# Designing a minibinder against a Cardiobacterium hominis CDI immunity protein

A phenylalanine, set in a loop between a glycine and a pair of aspartates, marks this site on the CDI immunity protein domain-containing protein of Cardiobacterium hominis. All structures here were modelled, and every gain, loss or tie is a computed estimate, not a measurement.

Target sequence: MYTQDNDFFYIPKDRHEKSSFMNYFYNDVNKYTPNPQKTIKRLFSIVYHDGYFLEAVYSILVEYETFSGDGICWSYPDLNSPFPEDHFDGIVFSIGFDDPDYTVYVSEQTCFEYTKLACERFMKIHPEKKYQTFLMNIINNWRPLNEVS

Starting 92-residue minibinder: FLSSLNEEERAAYSILEAYIKKVGGEEARERFEAIVEHALTHVKSPRKALYLIEKGLYLIMKAGEPKLSEEEQREAMEIARKLARKVLARRR

This is the structural model for those sequences.
């Protein structure tokens, strides 16, 4: 079902919000540096403006996997990786191929809370029922990976 | 992994190895090969596999000396992406 709806998961540029995707909900959070919201907000904006917001949310909140591309990475850890940097706790948000100024690690719960806010922003911009049904189902049924494994 | 590449793909991988050896020697070549082997044979997510290869190459080029030109870096990354995408597409 997921793979058959590739057009559903991609939002073309002519349907995008003209202003920054995250300006609405995070205007006051750039005041406190360093904090995770700068990186998370920017990553969500990149993912949204590239048209892949819905795919990314599904990869993280439903598949407990990875969304990455063009030097960004939003990912669960890979404890079977031979690379020790993949053996972290929580969820990574990373820009610029792990640029230290734009890499943060947060708990699964914190990741969910920010993602829920971003989903609410998305549904405000794109009020179609198909998106609300999709995102609300994910939000309402989400559990941390450690509770489902 | 190398045995799964056709003649065109092996030629492209050799070009990529030449760039890697230029900036990091045999040690970098061996490390990159290990990254690619892991990504293409053990990483389930195609997006993550591609990202690991891209990151591995990026960090090798960033740390290496002498530096590749900007055009050479772009070419190396493009080769890596094309090869990885082809292999991932048929991995099913």
């Amino acid at each position: 079902m997921y793979t058959q709806d590739n057009d559903f998961f991609y939002i073309p540029k002519d349907r995008h919000e003209k202003s920054s995707f995250m300006n609405y909900f995070y205007n006051d959070v750039n005041k406190y540096t360093p904090n995770p919201q700068k990186t998370i907000k920017r990553l969500f904006s990149i993912v949204y403006h590239d048209g892949y917001f819905l795919e990314a949310v599904y990869s993280i909140l439903v598949e407990y996997e990875t969304f990455s591309g063009d030097g960004i990475c939003w990912s669960y850890p890979d404890l079977n990786s031979p690379f020790p940097e993949d053996h972290f706790d929580g969820i990574v948000f990373s820009i610029g191929f792990d640029d230290p100024d734009y890499t943060v690690y947060v708990s699964e719960q914190t990741c969910f809370e920010y993602t829920k806010l971003a989903c609410e922003r998305f549904m405000k911009i794109h009020p179609e029922k198909k998106y609300q049904t999709f995102l609300m189902n994910i939000i309402n049924n989400w559990r941390p990976l450690n509770e489902v494994s | 992994f190398l045995s799964s590449l056709n003649e065109e793909e092996r030629a492209a991988y050799s070009i990529l190895e030449a760039y890697i050896k230029k900036v990091g020697g045999e040690e970098a070549r061996e490390r990159f090969e290990a990254i690619v082997e892991h990504a293409l044979t053990h990483v389930k997510s195609p997006r993550k596999a591609l990202y690991l290869i891209e990151k591995g190459l990026y960090l090798i080029m960033k740390a290496g000396e002498p530096k590749l030109s900007e055009e050479e870096q772009r070419e190396a990354m493009e080769i890596a992406r094309k090869l990885a995408r082809k292999v991932l597409a048929r991995r099913r």

That phenylalanine, the target's F97, initially lay against Y51, E54, K55 and Y58 on binder helix 3, while binder helix 2 met the target's S81, P82 and F83. Each candidate made swaps in the incumbent, the best binder so far, and was compared with it.

## Helix 3 and the acidic loops

V to I at position 43, with Y to R at position 51, was predicted to be deleterious. Binder I43, in a loop, reached target N80. R51 bonded to the target's G96 backbone but gave up the tyrosine's packing on G71 and I72 and its hydrogen bond to D98. A flexible arginine probably covered this surface less well than a ring.

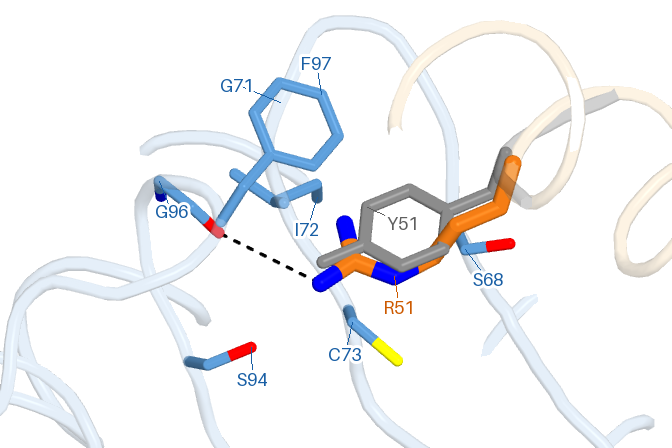
Y to R at position 51 near target S68, C73, G96 and F97, with the old side chain gray, the new one orange and target residues blue. These views use one predicted model apiece and draw its polar contacts as dashes; the text goes by what most predictions agree on, which may be fewer bonds.

K to V at position 48 and K to Y at position 55 were together predicted to be strongly deleterious. The lysines had formed salt bridges with target D78 and D98, respectively. No reliable binding arrangement emerged, plausibly because neither replacement could balance those acids.

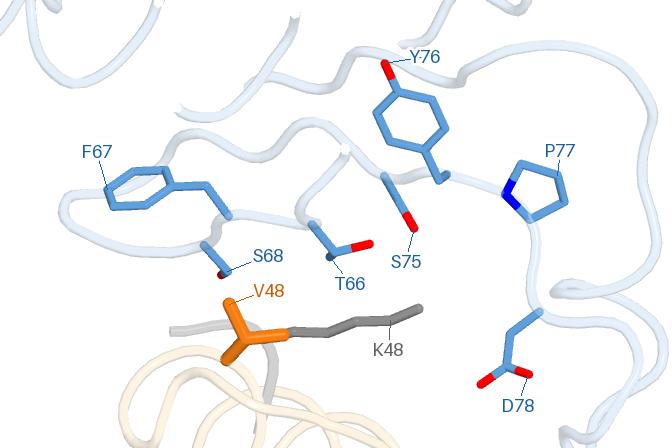
K to V at position 48 near target T66, S75 and D78.

## Helix 2 and the P82–F83 loop

H to T at position 38, with H to R at position 42, was predicted to be beneficial, and this candidate became the incumbent. T38 packed on target P82 and F83, where histidine had met S81 and P82, and R42 added a contact with P82. The binder shifted, bringing its A39 and V43 onto the same loop, although its K48 lost target D78. The smaller threonine may have let these nonpolar surfaces approach, but neither swap was tested alone.

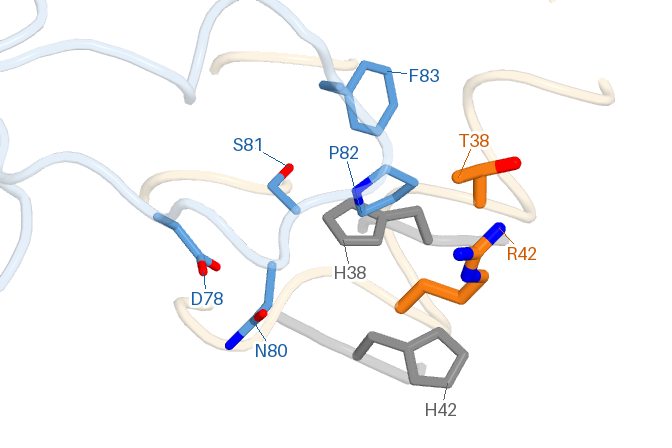
H to T at position 38 and H to R at position 42 beside target S81, P82 and F83.

The prediction was neutral for I to V at position 35 with S to G at position 45, and the incumbent stayed. Valine still touched target F83. Glycine, in the binder's loop, lost serine's hydrogen bond to target E65, suggesting that bond mattered little.

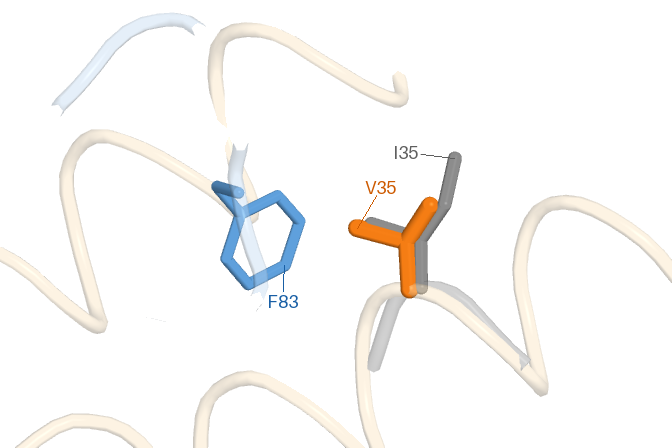
I to V at position 35 beside target F83.

## Helix 3 between F83 and F97

L to F at position 52, plus K to E at position 55, was predicted to be strongly deleterious. Binder L52 had packed on target F83 and E85, and K55 had formed a salt bridge with E85. The new complex could not be modelled with confidence; charge repulsion and crowding were both plausible causes.

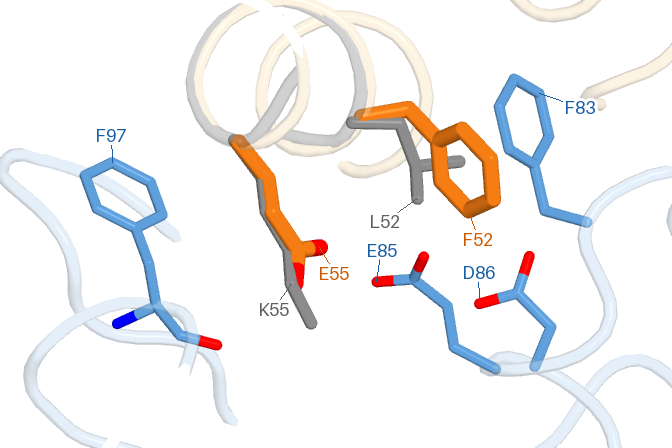
L to F at position 52 and K to E at position 55, overlaid on the incumbent's pose near target F83, E85 and F97.

Y to K at position 51 and Y to F at position 58 also made a pair predicted to be strongly deleterious. Both tyrosines had touched target F97, and Y51 had also covered S68, I72 and C73. No dependable placement remained, and losing the ring at 51 was the larger chemical change.

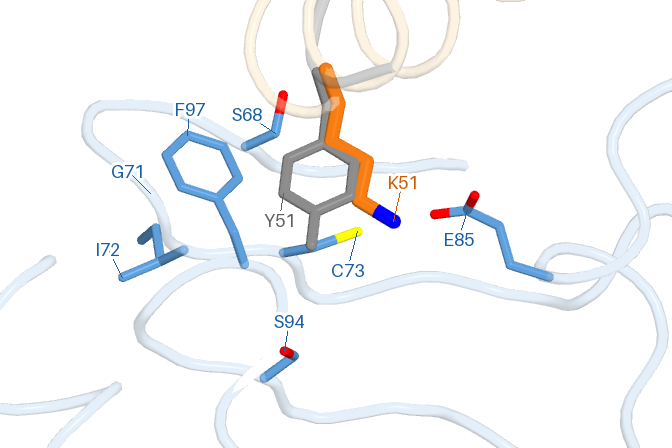
Y to K at position 51, overlaid on the incumbent's pose near target S68, I72, C73 and F97.

L to I at position 52, with K to I at position 55, was predicted to be markedly deleterious. The isoleucines kept contact with target F83 and F97, respectively, but both lost E85, and lysine's hydrogen bond to the F97 backbone vanished. Nonpolar packing apparently could not replace its charged tip.

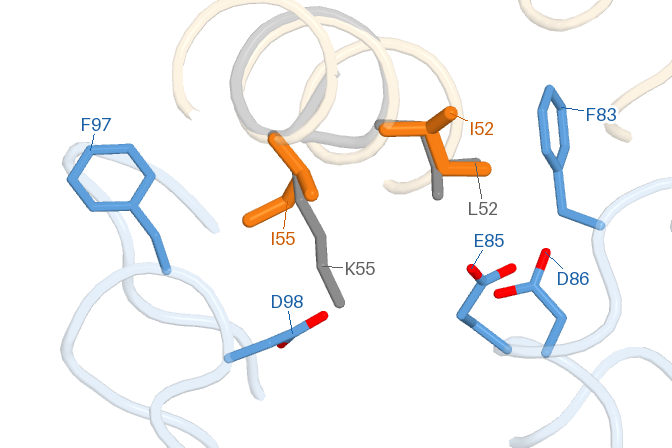
L to I at position 52 and K to I at position 55 near target F83, E85 and F97.

## Contacts along both helices

A deleterious effect was predicted for T to Y at position 38 with Y to W at position 58. W58 still packed on target F97. Y38 gained hydrogen bonds to target D78 and the S81 backbone but left F83, while binder A39, R42 and V43 lost contacts with that loop. The ring may have propped helix 2 away.

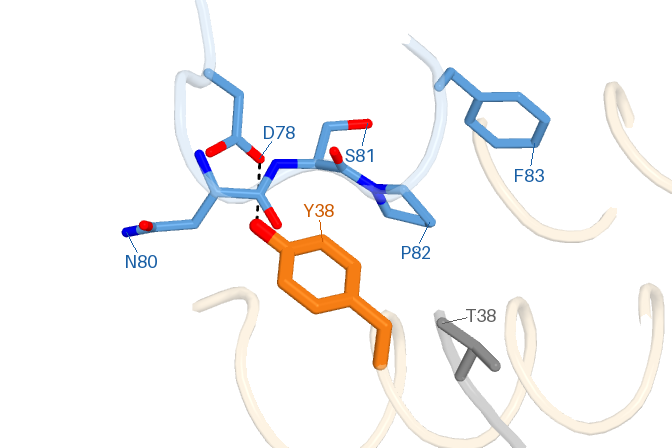
T to Y at position 38 near target D78, S81, P82 and F83.

K to Y at position 48, with R to H at position 81, was predicted to be strongly deleterious. Y48 replaced a salt bridge to target D86 with a hydrogen bond and lost the bond to S75. On binder helix 4, H81 lost arginine's salt bridge to target D70. Either lost charge could have been responsible.

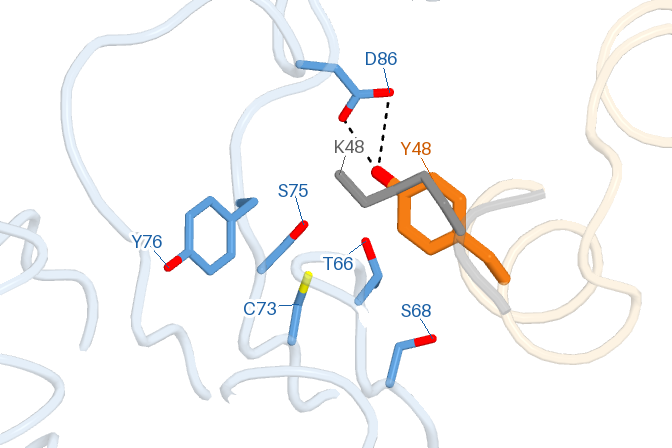
K to Y at position 48 near target T66, C73, S75 and D86.

T to H at position 38, alongside Y to F at position 58, was predicted to be severely deleterious. F58 kept its contact with target F97. H38 traded target F83 for N80, and binder A39, R42 and V43 again lost contacts, consistent with a ring fitting poorly at 38.

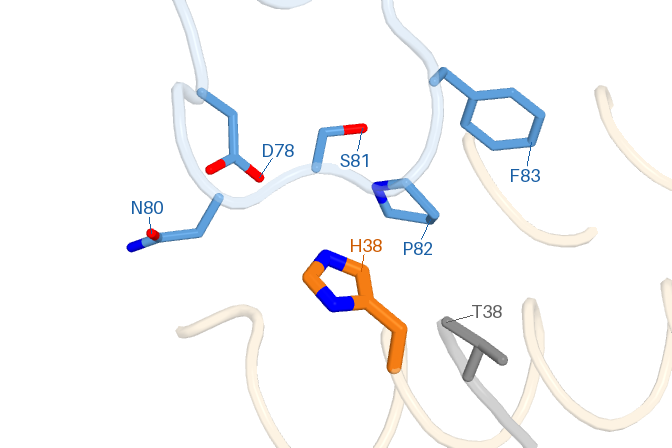
T to H at position 38 near target N80, P82 and F83.

For R to V at position 42 with E to T at position 54, the prediction was strongly deleterious. The shorter side chains still touched target P82 and F97, respectively. Binder V43 and K55 lost some contacts while Y51 gained others, leaving the drop poorly explained. Both new residues are β-branched, which may have destabilized the helices.

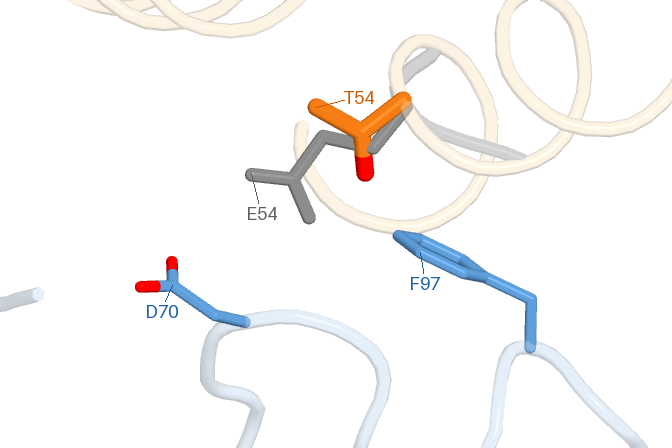
E to T at position 54 near target D70 and F97.

## Around F97 and D98

L to E at position 2, with L to Y at position 59, was predicted to be beneficial and gave a new incumbent. Position 2 had no persistent target contact before or after. Where leucine had touched target D98, Y59 packed on F97 and hydrogen-bonded to its backbone, and binder Y51 regained its bond to D98. Tyrosine's ring and hydroxyl seemed the likelier source of the gain, though the swaps were not separated.

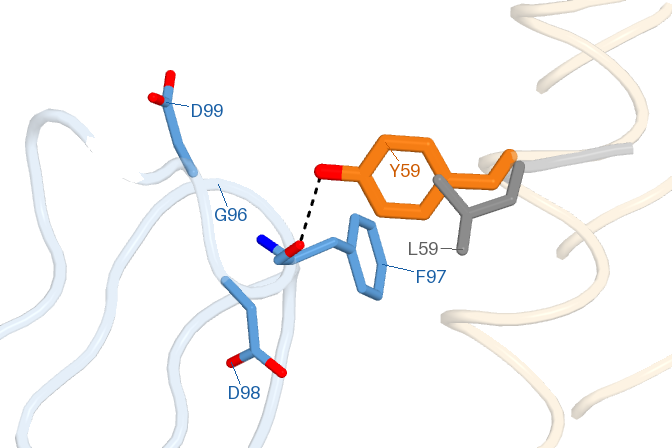
L to Y at position 59 near target G96, F97, D98 and D99.

I to V at position 35, with Y to F at position 51, was predicted to be strongly deleterious. V35 kept target F83 and had been tolerated earlier. F51 retained much of the packing but lost the hydrogen bonds to target D98's side chain and backbone, pointing to the missing hydroxyl.

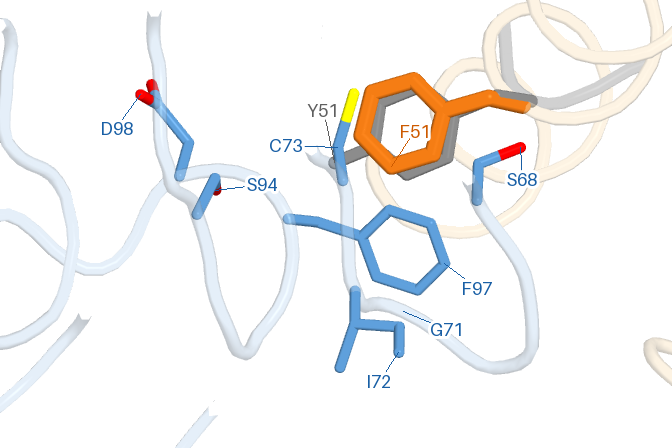
Y to F at position 51 near target S68, C73, F97 and D98.

T to N at position 38 and Y to H at position 59 were jointly predicted to be neutral, so neither was carried forward. The compact N38 preserved packing on target P82 and F83. H59 no longer packed on target F97 but still bonded to its backbone, perhaps the more useful interaction.

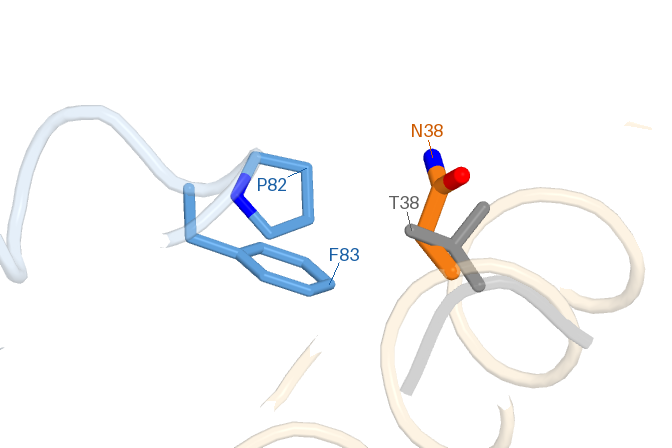
T to N at position 38 beside target P82 and F83.

## The flanks of the interface

T to W at position 38, with L to H at position 52, was predicted to be severely deleterious. Both original residues had packed on target F83, and the candidate found no credible docked arrangement. Added bulk at 38 and polarity at 52 may each have spoiled that fit.

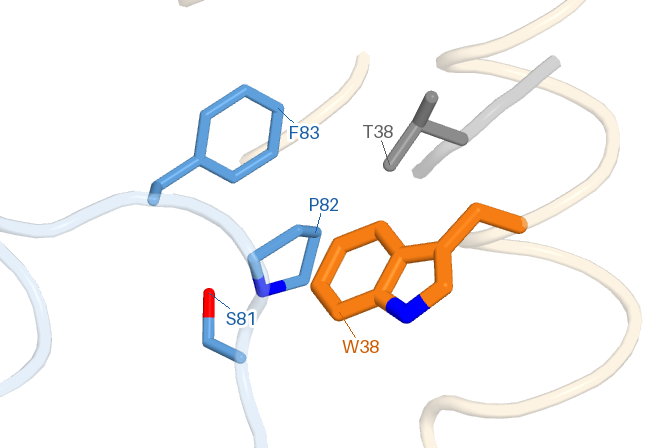
T to W at position 38 near target S81, P82 and F83.

R to L at position 47, plus K to L at position 55, was predicted to be strongly deleterious. Binder R47 had formed a salt bridge with target E55, and binder K55 with target E85 and D98. Leucine can do neither, which may explain why no trustworthy complex was obtained.

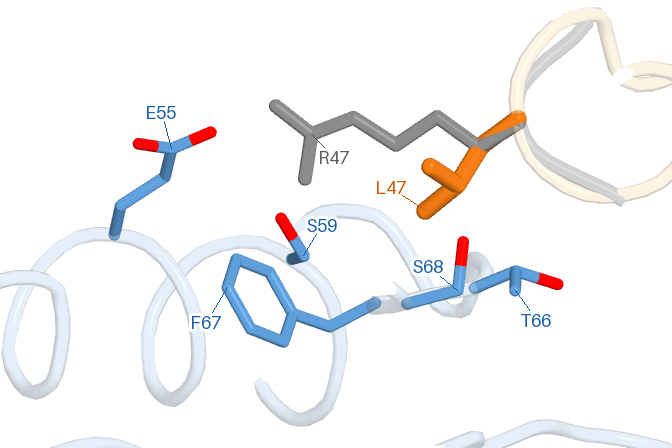
R to L at position 47, overlaid on the incumbent's pose near target E55, S59, T66 and S68.

T to H at position 38, with M to S at position 61, was predicted to be markedly deleterious. Position 61, on helix 3, had no lasting target contact either way. H38 again exchanged target F83 for N80, and the binder shifted, loosening its hold on that loop and bringing its E54 near the like-charged target D70.

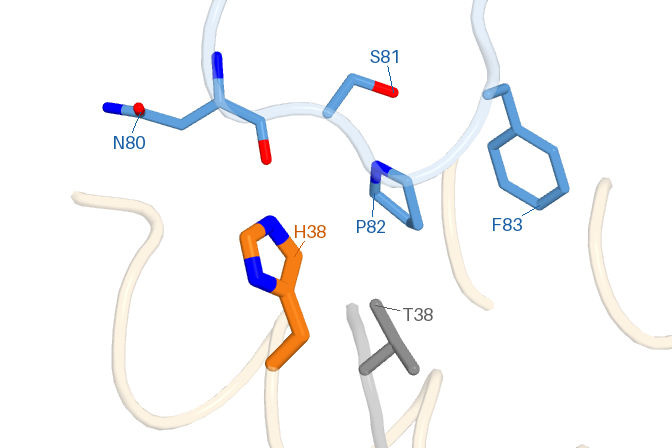
T to H at position 38 near target N80, S81, P82 and F83.

## What the target wants

The best design carried E2, T38, R42 and Y59. It was predicted to be far better than the start, with a confidently modelled interface.

Final sequence: FESSLNEEERAAYSILEAYIKKVGGEEARERFEAIVETALTRVKSPRKALYLIEKGLYYIMKAGEPKLSEEEQREAMEIARKLARKVLARRR

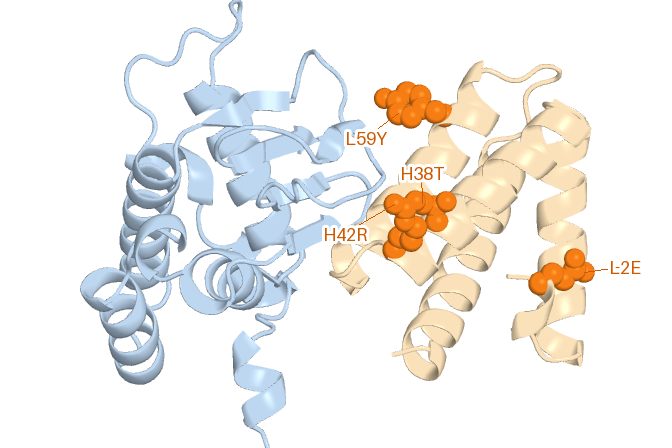
The final complex, with the target pale blue, the binder pale orange and side chains differing from the start as orange spheres.

The predictions favored positive charge on helix 3: R47 facing target E55, K48 facing D86, and K55 facing E85 and D98. They favored tyrosine at 51, its ring on target C73 and F97 and its hydroxyl available to D98. A hydrogen-bonding tyrosine or histidine suited 59, with binder E54 and Y58 completing the surface around target F97.

At the target's P82–F83 loop, they favored a compact threonine or asparagine at 38, supported by binder I35, A39, R42, V43 and L52. They disfavored rings at 38, loss of charge at 47, 48 or 55, and replacement of Y51 or L52. Because every candidate carried paired swaps, these preferences for single positions remain inferences.